Nanobody variants against a DjlA domain protein

The target was a co-chaperone DjlA N-terminal domain-containing protein from Alphaproteobacteria.

Target sequence: MGDPQDNSQALFGPITAEKKSGFSMQELVTEFPDHPNDWSIPEAFLCLILSAAFADGRIAEQEQEEIRALSHRSRTLKNLDQNELAQVNRIVLKRRADRPDWLAEACEALPKDMHLAVFAHCLDIALADGVLVPSEAEFLEKLIGLLTITEEEAKLITKVISLKNRF

Starting nanobody: EVQLVESGGGLVQPGGSLRLSCAASGFTFEYFFMSWVRQAPGKGLEWIGRINHNGNPYYNPSLKSLVTISRDNSKNTLYLQMNSLRAEDTATYYCARRVSGYDALSYWGQGTTVTVSS

The predicted pose of the binder on its target:
């Protein structure tokens, strides 16, 4: 999922600021080994909204702009500076590529009171062009099955977001 | 703005105990992992451990038996309990916000100095 396939690796720009001085790569590697179930809330949140926009391994430019706009408005993401957001994006894309259970892991990591809101954001992102392609619909159905939301809630949110994106 | 303010450092005798605190503001504390790192005089940074948003810690294996990291999300405060302190524990101790499992720490405080000396 490197640089030649699509522009999702650079969705939030490169990592431009140097990390704090005094760190070595060895210190970074030994400090926090990656754990399959130890997602941060920003990581899980961004993972789900990015995944709602993927079609055939890509995120269309319009959907990328919607995700960037959300990163400035979301109470989950707006506390991250540009460098942190780029780092989260890189980690999320790597986990999606490398972990077979990445979707279930991300859903489990989100606090349950965020589940309906995240579904609404995912649907809004997927409908950015006014149409929902089959792969996005399939993802959203998987998401409903993994999140703690009711069928009635999902139908209400879908109706409202579909109407919003029609005009 | 993000602020992290460590406190609780000072002079302590060998064998003593000390609890450090880190007061956080300017961000939604409960959304983030938090970390403690230290730097002994003339040495590089040594991470002590991290604690996830649910309060589950993960420690540097060489320090695991010596420290306890905890957090109180209702008070936006991170804690480090250190026991059986030795001269080699003399360092400046920093708390830090962590947004990702792989990357260096983005925001950290000014530090609090612990000196272990007779």
């Amino acid at each position: 999922m490197g640089d030649p396939q699509d522009n999702s690796q650079a969705l939030f720009g490169p990592i431009t600021a140097e990390k704090k001085s005094g760190f070595s790569m060895q210190e970074l590697v030994t400090e926090f080994p990656d754990h399959p179930n130890d997602w941060s809330i920003p990581e899980a949140f961004l993972c789900l909204i990015l995944s709602a926009a993927f079609a055939d391994g890509r995120i269309a430019e319009q959907e990328q702009e919607e995700i960037r706009a959300l990163s400035h408005r979301s109470r989950t993401l707006k506390n991250l500076d540009q460098n942190e957001l780029a780092q989260v994006n890189r980690i999320v894309l790597k986990r999606r590529a490398d972990r077979p259970d990445w979707l279930a892991e991300a859903c489990e990591a989100l606090p349950k009171d965020m589940h309906l809101a995240v579904f609404a954001h995912c649907l809004d992102i997927a409908l950015a062009d006014g149409v929902l392609v089959p792969s996005e619909a399939e993802f959203l159905e998987k998401l409903i099955g993994l999140l703690t939301i009711t069928e009635e809630e999902a139908k209400l949110i879908t109706k409202v977001i579909s109407l919003k994106n029609r005009f | 703005e993000v602020q992290l303010v460590e406190s609780g450092g000072g002079l302590v005798q060998p064998g003593g105990s000390l609890r450090l605190s880190c007061a956080a503001s300017g961000f939604t504390f409960e959304y983030f992992f938090m970390s403690w790192v230290r730097q002994a005089p003339g040495k590089g940074l040594e991470w002590i451990g991290r604690i996830n948003h649910n309060g589950n810690p993960y420690y540097n294996p060489s320090l695991k038996s010596l420290v306890t990291i905890s957090r109180d999300n209702s008070k936006n405060t991170l804690y480090l309990q250190m026991n059986s302190l030795r001269a080699e524990d003399t360092a400046t101790y920093y708390c830090a916000r962590r947004v990702s499992g792989y990357d260096a720490l983005s925001y950290w405080g000014q530090g609090t100095t612990v000196t272990v000396s007779s």

All structures and binding effects described here were computed, and none was measured.

1. The starting nanobody, the first parent, received p.Asn52Asp/p.Ala104Asp/p.Tyr107Leu (numbered sequentially along the chain). In CDR2, Asn52 had hydrogen-bonded to target Asp38. In CDR3, Ala104 had grazed target Leu28 and Gln87, while Tyr107 had bonded to target Asp81 and leaned on Glu84. The variant was predicted to weaken binding. The nanobody shifted, Asp52 had no stable partner, and Leu107 only brushed target Glu84. Placing a carboxylate near target Asp38 probably caused repulsion, although losing the tyrosine could have mattered as much.

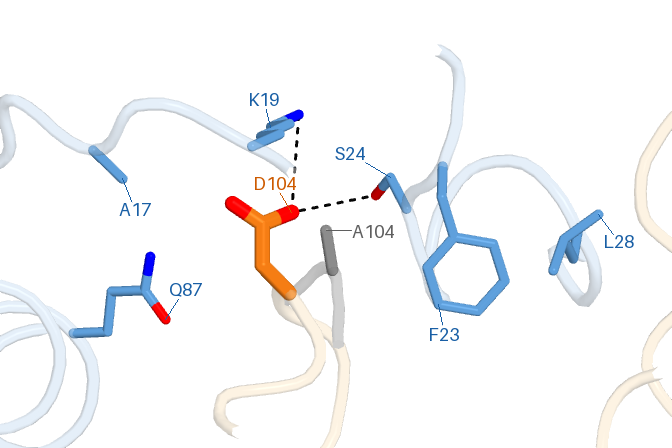
The site of p.Ala104Asp, with the old side chain in gray, the new one in orange, and target residues including Leu28 and Gln87 in blue. In every panel, a dashed line is a polar contact in that particular model; the text follows the consensus of the predictions, so the two can differ.

2. On its own, p.Ala104Gly removed the CDR3 methyl group that had grazed target Leu28 and Gln87. Predicted binding was essentially unchanged, and the parent was kept. Glycine made similarly faint contact with target Val29 and Gln87, suggesting that the methyl had contributed little.

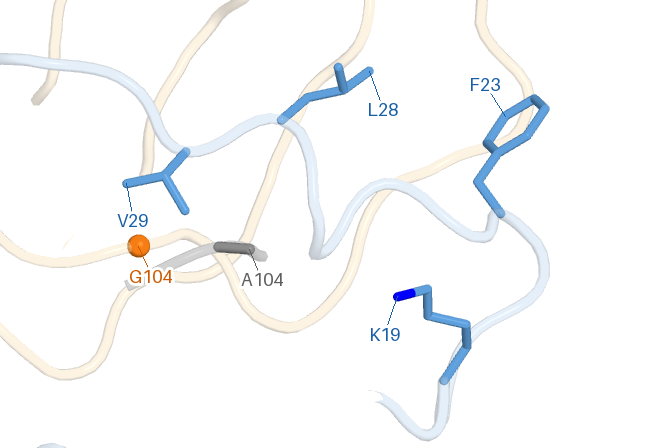
Mutation p.Ala104Gly with target Lys19, Phe23, Leu28 and Val29.

3. Mutations p.Thr28Gln/p.Phe33Thr/p.Tyr102Arg spanned CDR1 and CDR3. Thr28 had made a backbone hydrogen bond to target Asn79, Phe33 had covered target Asp38, Trp39 and Ser40, and Tyr102 had rested against target Asp34 and Ile91. This combination underperformed in silico. Arg102 bonded to the backbone of target Phe32, but Gln28 made only glancing contacts and Thr33 held none. Uncovering the target's Asp38–Ser40 loop was one plausible cost.

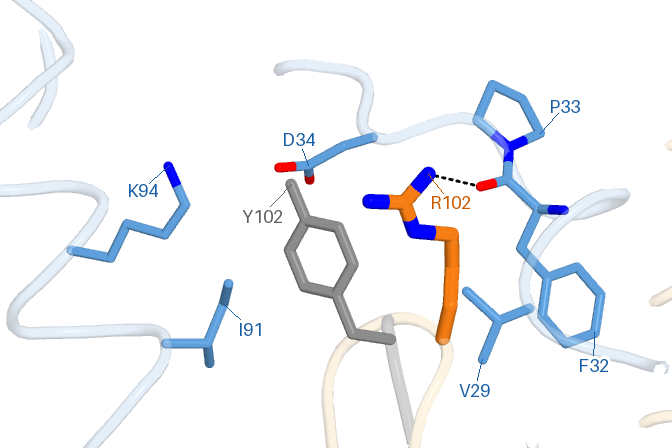
Mutation p.Tyr102Arg with target Phe32, Asp34 and Ile91.

4. In p.His53Asn/p.Tyr102Pro, the residues replaced were a CDR2 histidine lying against target Ile41 and the CDR3 tyrosine beside target Asp34 and Ile91. The model rated the variant level with the parent, which stayed. Asn53 scarcely reached the target, Pro102 met target Phe32, and binder Ser100 settled against target Glu43 and Val88. The new packing may have offset what was lost.

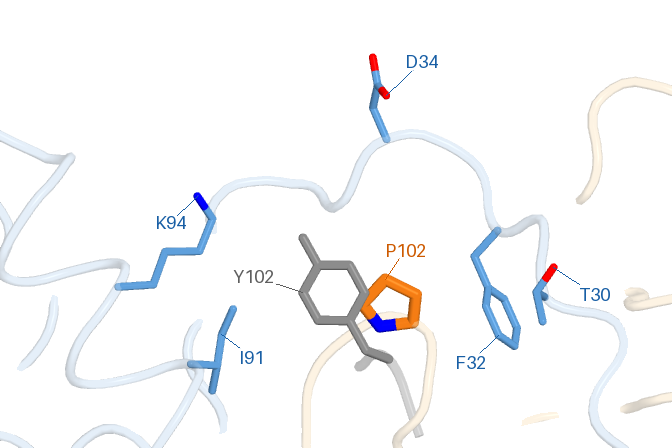
Mutation p.Tyr102Pro with target Phe32, Asp34 and Ile91.

5. Next, p.Phe33Thr alone replaced the CDR1 ring that had covered target Asp38, Trp39 and Ser40. It was expected to hurt binding. As in variant 3, Thr33 made no lasting contact, and hydrogen bonds disappeared from binder Asn52 to target Asp38 and from binder Arg97 to target Asn79. A new salt bridge between binder Arg98 and target Asp38 did not make up the difference. A small polar side chain seemed a poor match for this loop surface.

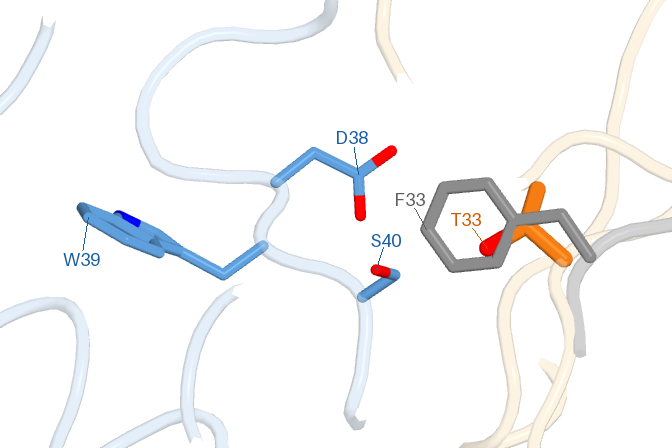
Mutation p.Phe33Thr with target Asp38, Trp39 and Ser40.

6. Mutation p.Ser100Arg changed a CDR3 serine that had hydrogen-bonded to Glu43 on a target helix. By the model, this variant was far less likely to bind. No reliable placement emerged, so contacts could not explain the result. Arginine might have complemented the glutamate's charge, but it was perhaps too long for the space the serine occupied.

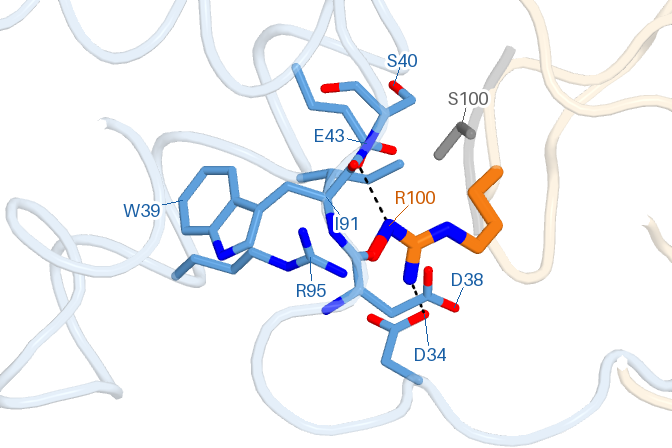
Mutation p.Ser100Arg with target Asp34, Asp38, Glu43 and Arg95.

7. An aromatic residue in each CDR changed in p.Phe32Arg/p.Tyr58Phe/p.Tyr107Phe. Binder Phe32 had touched target Leu80, Tyr58 had lain against target His35, and Tyr107 had hydrogen-bonded to target Asp81. The set was predicted to diminish binding sharply. The model could not settle on a bound arrangement, leaving the cause open. A charge beside a leucine and the removal of both tyrosine hydroxyls were each possible liabilities.

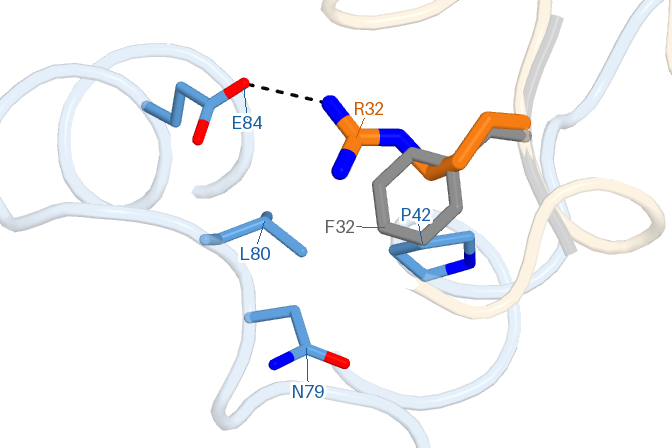
Mutation p.Phe32Arg with target Pro42, Asn79, Leu80 and Glu84.

8. With p.Phe32Tyr/p.Ser100Tyr, tyrosines replaced the CDR1 ring on target Leu80 and the CDR3 serine bonded to target Glu43. The pair underperformed the parent in silico. Tyr32 still met target Leu80, but Tyr100 lost the hydrogen bond and only skimmed the target helices. The nanobody moved, also giving up bonds to target Asp38 and Asp81. Together with variant 6, this suggested that binder position 100 tolerated bulk poorly.

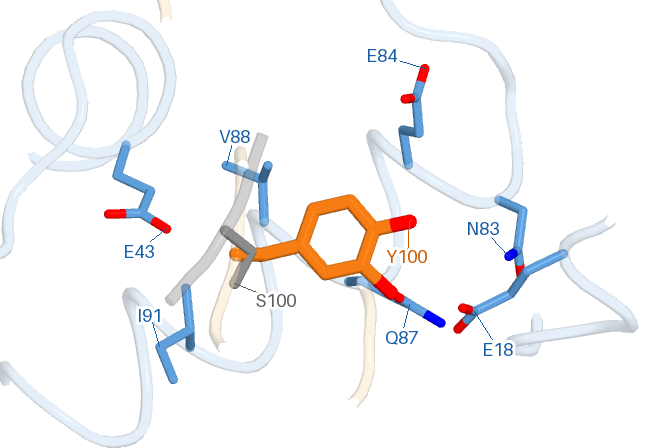
Mutation p.Ser100Tyr with target Glu43, Glu84, Val88 and Ile91.

9. Mutations p.Phe33Ile/p.Ser106Pro replaced the CDR1 ring over target Asp38–Ser40 and a CDR3 serine hydrogen-bonded to target Glu84. They were predicted to boost binding, and the variant became the parent. Ile33 touched target Asp38, and Pro106 met target Met25. The nanobody repositioned, losing contacts with target Asn79, while binder Tyr31 gained a backbone-to-backbone hydrogen bond with target Ile41 and binder Phe32 reached target Pro42. This reseating of CDR1 may have driven the gain, though neither mutation could be credited separately.

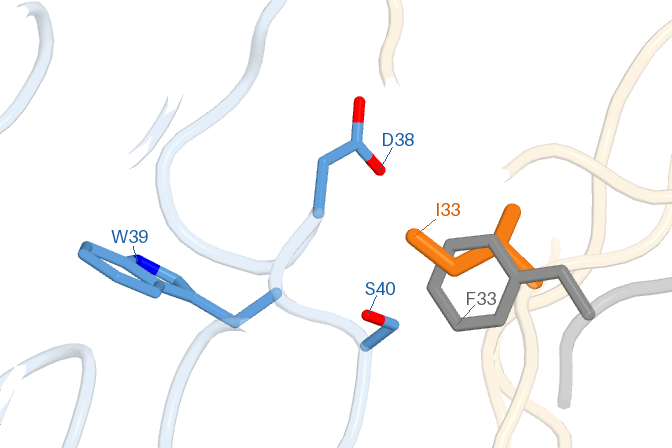
Mutation p.Phe33Ile with target Asp38, Trp39 and Ser40.

10. The new parent received p.Tyr31Phe/p.Ala104Gly/p.Pro106Ser. In CDR1, Tyr31 had nestled against target Ile41, Pro42 and Thr76; in CDR3, Ala104 had lacked a stable partner and Pro106 had touched target Met25. Computed binding stayed about the same, and the mutations were not kept. Phe31 preserved both the packing and the backbone bond, so the hydroxyl appeared dispensable. Gly104 and Ser106 made only light contacts, while binder Tyr107 regained its bond to target Asp81.

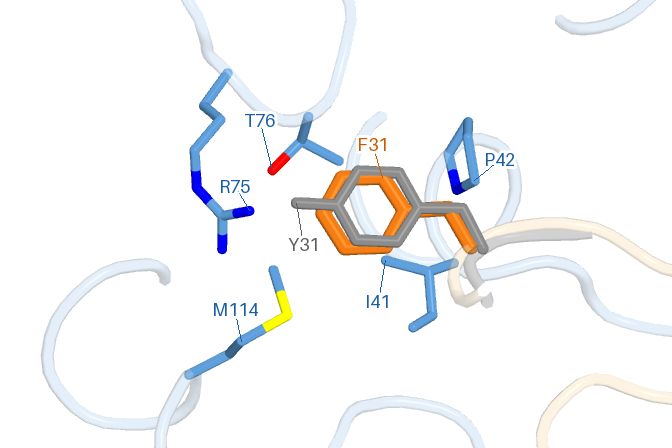
Mutation p.Tyr31Phe with target Ile41, Pro42, Thr76 and Met114.

11. Smaller, branched residues entered CDR1 with p.Tyr31Thr/p.Phe32Val. Between them, the original rings had covered target Ile41, Pro42, Thr76 and Leu80. The change was expected to hurt binding severely. No dependable complex was obtained, so any explanation was tentative, but this largely nonpolar patch probably needed more coverage than the short side chains could supply.

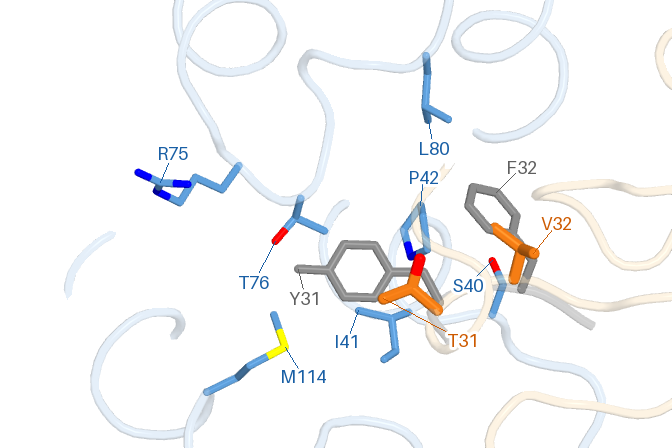
Mutations p.Tyr31Thr/p.Phe32Val with target Ile41, Pro42, Thr76 and Leu80.

12. In p.Ile33Pro/p.Val99Ser/p.Ala104Gly, the outgoing CDR1 isoleucine had touched target Asp38, the CDR3 valine had rested on target Glu84, and the alanine had held no contact. The variant outperformed the parent in silico and replaced it. In a shifted complex, Pro33 spanned target Asp38, Trp39 and Ser40, Ser99 hydrogen-bonded to target Gln87, and Gly104 remained free. Binder Arg50 lost its salt bridge to target Asp38. Proline's compact ring may have fitted the loop closely, and serine may have suited its polar neighbours, but their contributions were not separated here.

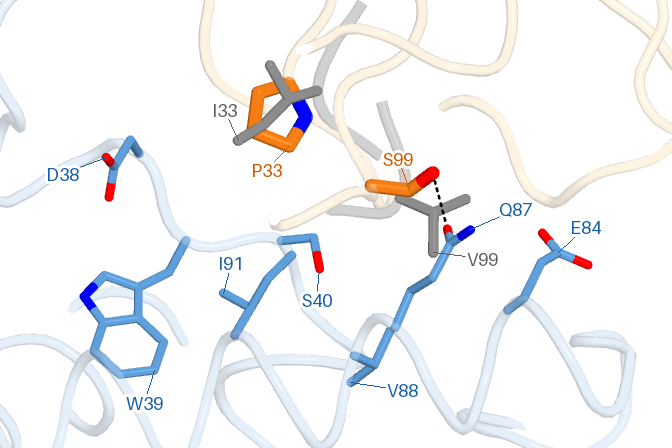
Mutations p.Ile33Pro/p.Val99Ser with target Asp38, Trp39, Ser40, Glu84 and Gln87.

13. Mutation p.Pro33Phe put the starting residue back where proline had lain along target Asp38–Ser40. It was predicted to weaken binding greatly. Phenylalanine touched the same residues, but the nanobody moved: binder Tyr31 lost its backbone bond to target Ile41 and its contact with Pro42, and binder Phe32 left target Ser40 for Leu80. The larger ring apparently kept the neighbouring CDR1 residues from their preferred seat, even though its own contacts looked intact.

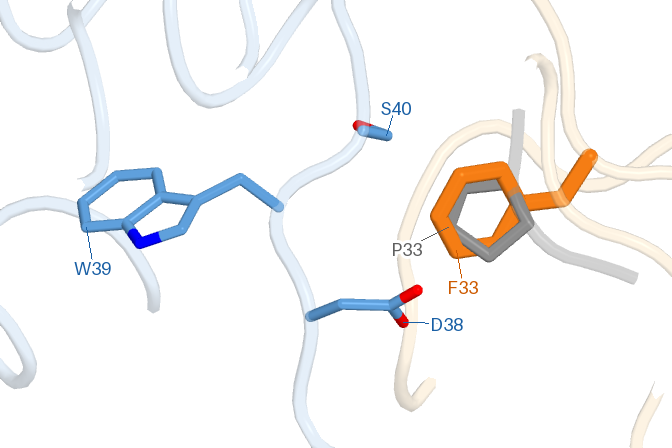
Mutation p.Pro33Phe with target Asp38, Trp39 and Ser40.

14. The next variant carried p.Tyr31Thr/p.Gly101Val/p.Tyr107Arg. Tyr31 had covered target Ile41, Pro42 and Thr76, whereas in CDR3 Gly101 had only brushed target Arg90 and Ile91, and Tyr107 target Glu84. Binding became much less likely, by the model. The complex rearranged, with Val101 against target Val29 and Phe32 and Arg107 in a salt bridge with target Glu18. Thr31 kept the backbone bond but no longer reached target Pro42 or Thr76. As in variant 11, the missing ring was a likely cause, though it was never tested alone.

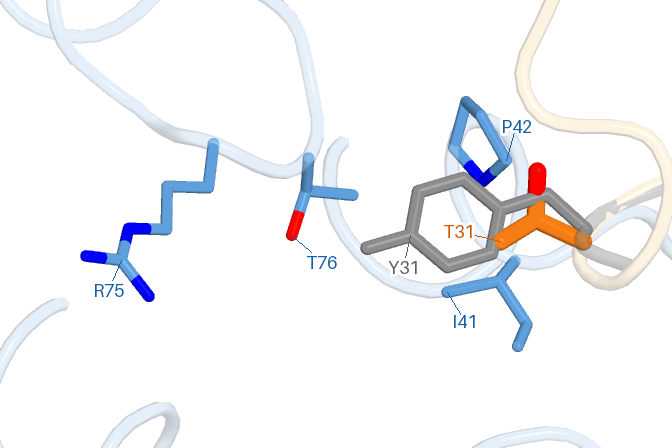
Mutation p.Tyr31Thr with target Ile41, Pro42, Arg75 and Thr76.

15. Mutations p.Tyr31Phe/p.Tyr58Lys/p.Pro106Asp altered the CDR1 tyrosine on target Ile41, Pro42 and Thr76, the CDR2 tyrosine on target His35, and a CDR3 proline that by then had no regular partner. Together they were predicted to diminish binding. Phe31 retained its contacts, Lys58 lost hold of the target, and Asp106 grazed target Lys19. The shifted nanobody gained salt bridges to target Asp38 and Arg95 but lost the bond from its Ser99 to target Gln87. Since Phe31 had seemed harmless in variant 10, the charged replacements were the likelier culprits.

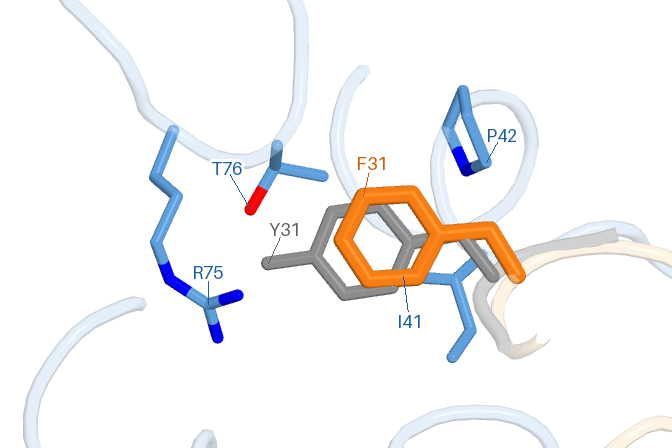
Mutation p.Tyr31Phe with target Ile41, Pro42, Arg75 and Thr76.

16. Within CDR3, p.Ser99Val/p.Tyr102Ile replaced the serine bonded to target Gln87 and the tyrosine lying against target Arg90. The prediction hardly moved, so the parent was retained. After a shift, Val99 met target Phe32, Ile102 had no consistent contact, and binder Arg98 leaned on target Ile91. Packing may have substituted for the hydrogen bond. Read alongside variant 13, this pointed to Pro33 as more important to the parent than Ser99.

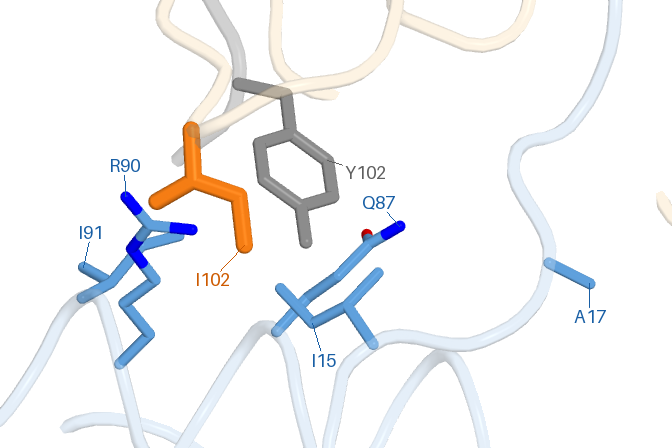
Mutation p.Tyr102Ile with target Gln87, Arg90 and Ile91.

17. Mutations p.Asn52Phe/p.His53Phe/p.Gly101Gln enlarged residues in CDR2 and CDR3. Asn52 had skimmed target Asn37, His53 had touched target Ile41 and bonded to the backbone of Ala109, and Gly101 had brushed target Arg90 and Ile91. In silico, the variant underperformed. Phe52 pressed against target Asn37 and Ala109, and Phe53 against target Ile41, Ala109 and Pro111, while Gln101 found no partner. The nanobody shifted and lost hydrogen bonds to target Ala109 and Gln87, which the added nonpolar contact apparently could not replace.

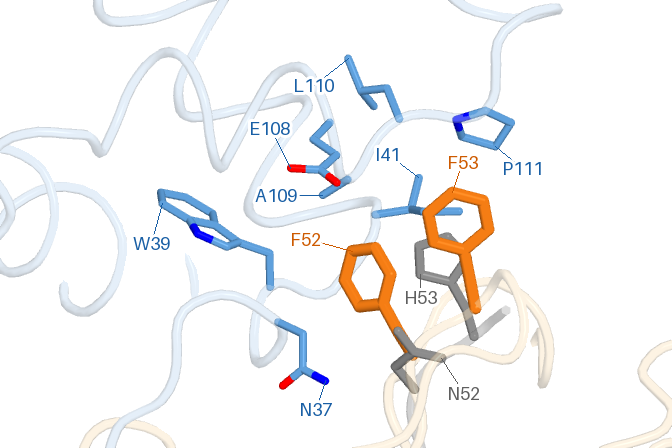
Mutations p.Asn52Phe/p.His53Phe with target Asn37, Ile41, Ala109 and Pro111.

18. Mutation p.Pro106Ser returned the starting residue to a CDR3 position where proline had made no lasting contact. It was predicted to strengthen binding and was carried forward. Ser106 itself only grazed target Ser24, but the interface rearranged. Binder Ser99 exchanged its bond to target Gln87 for one to Glu43 and touched Ile91, binder Ser35 met target Phe32, and binder Arg98 no longer sat near the like charge of target Arg95. Freeing the backbone may have let CDR3 settle better. The benefit seemed to depend on context, since variant 10 had included this mutation without gain and variant 9 had improved with its reverse.

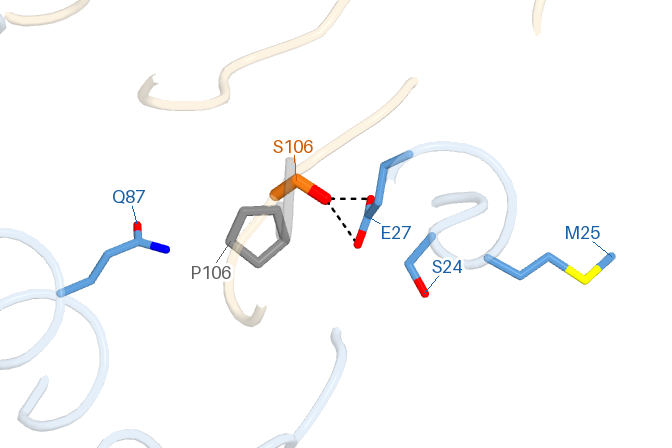
Mutation p.Pro106Ser with target Ser24, Met25, Glu27 and Gln87.

Variant 18 was the best design overall. It differed from the start by p.Phe33Pro/p.Val99Ser/p.Ala104Gly, had a confidently modelled interface, and far outperformed the starting nanobody in silico.

Final nanobody: EVQLVESGGGLVQPGGSLRLSCAASGFTFEYFPMSWVRQAPGKGLEWIGRINHNGNPYYNPSLKSLVTISRDNSKNTLYLQMNSLRAEDTATYYCARRSSGYDGLSYWGQGTTVTVSS

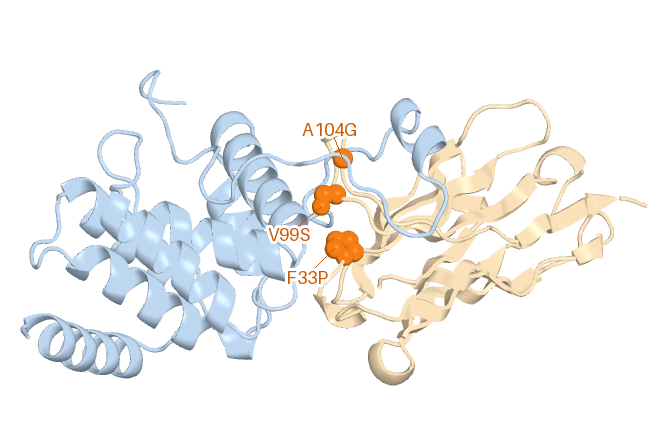
The whole final complex, with the target in pale blue, the binder in pale orange and the side chains that differ from the start as orange spheres.

The predictions favored a binder whose CDR1 lay closely along target Asp38–Pro42. That meant a compact proline at binder position 33, an aromatic ring at 31 with its backbone bonded to target Ile41, and probably phenylalanine at 32. In CDR2, they favored keeping His53 bonded to the backbone of target Ala109 and Tyr58 against target Pro33 and His35, although these positions were only changed in combinations and Asn53 was tolerated early on. Framework residues Val37, Trp47 and Trp108, never varied, gathered around target Phe32.

In CDR3, the favored design used small polar residues: Ser99 bonded to target Glu43, Ser100 bonded to target Asp34, Asp38 and Arg95, and serine was preferred to proline at 106 in the final background. The changes to avoid, by the model, were bulk at binder position 100, threonine or phenylalanine at 33 and, less certainly, loss of the rings at 31 and 32. New salt bridges did not rescue predicted binding in variants that had lost CDR1 packing.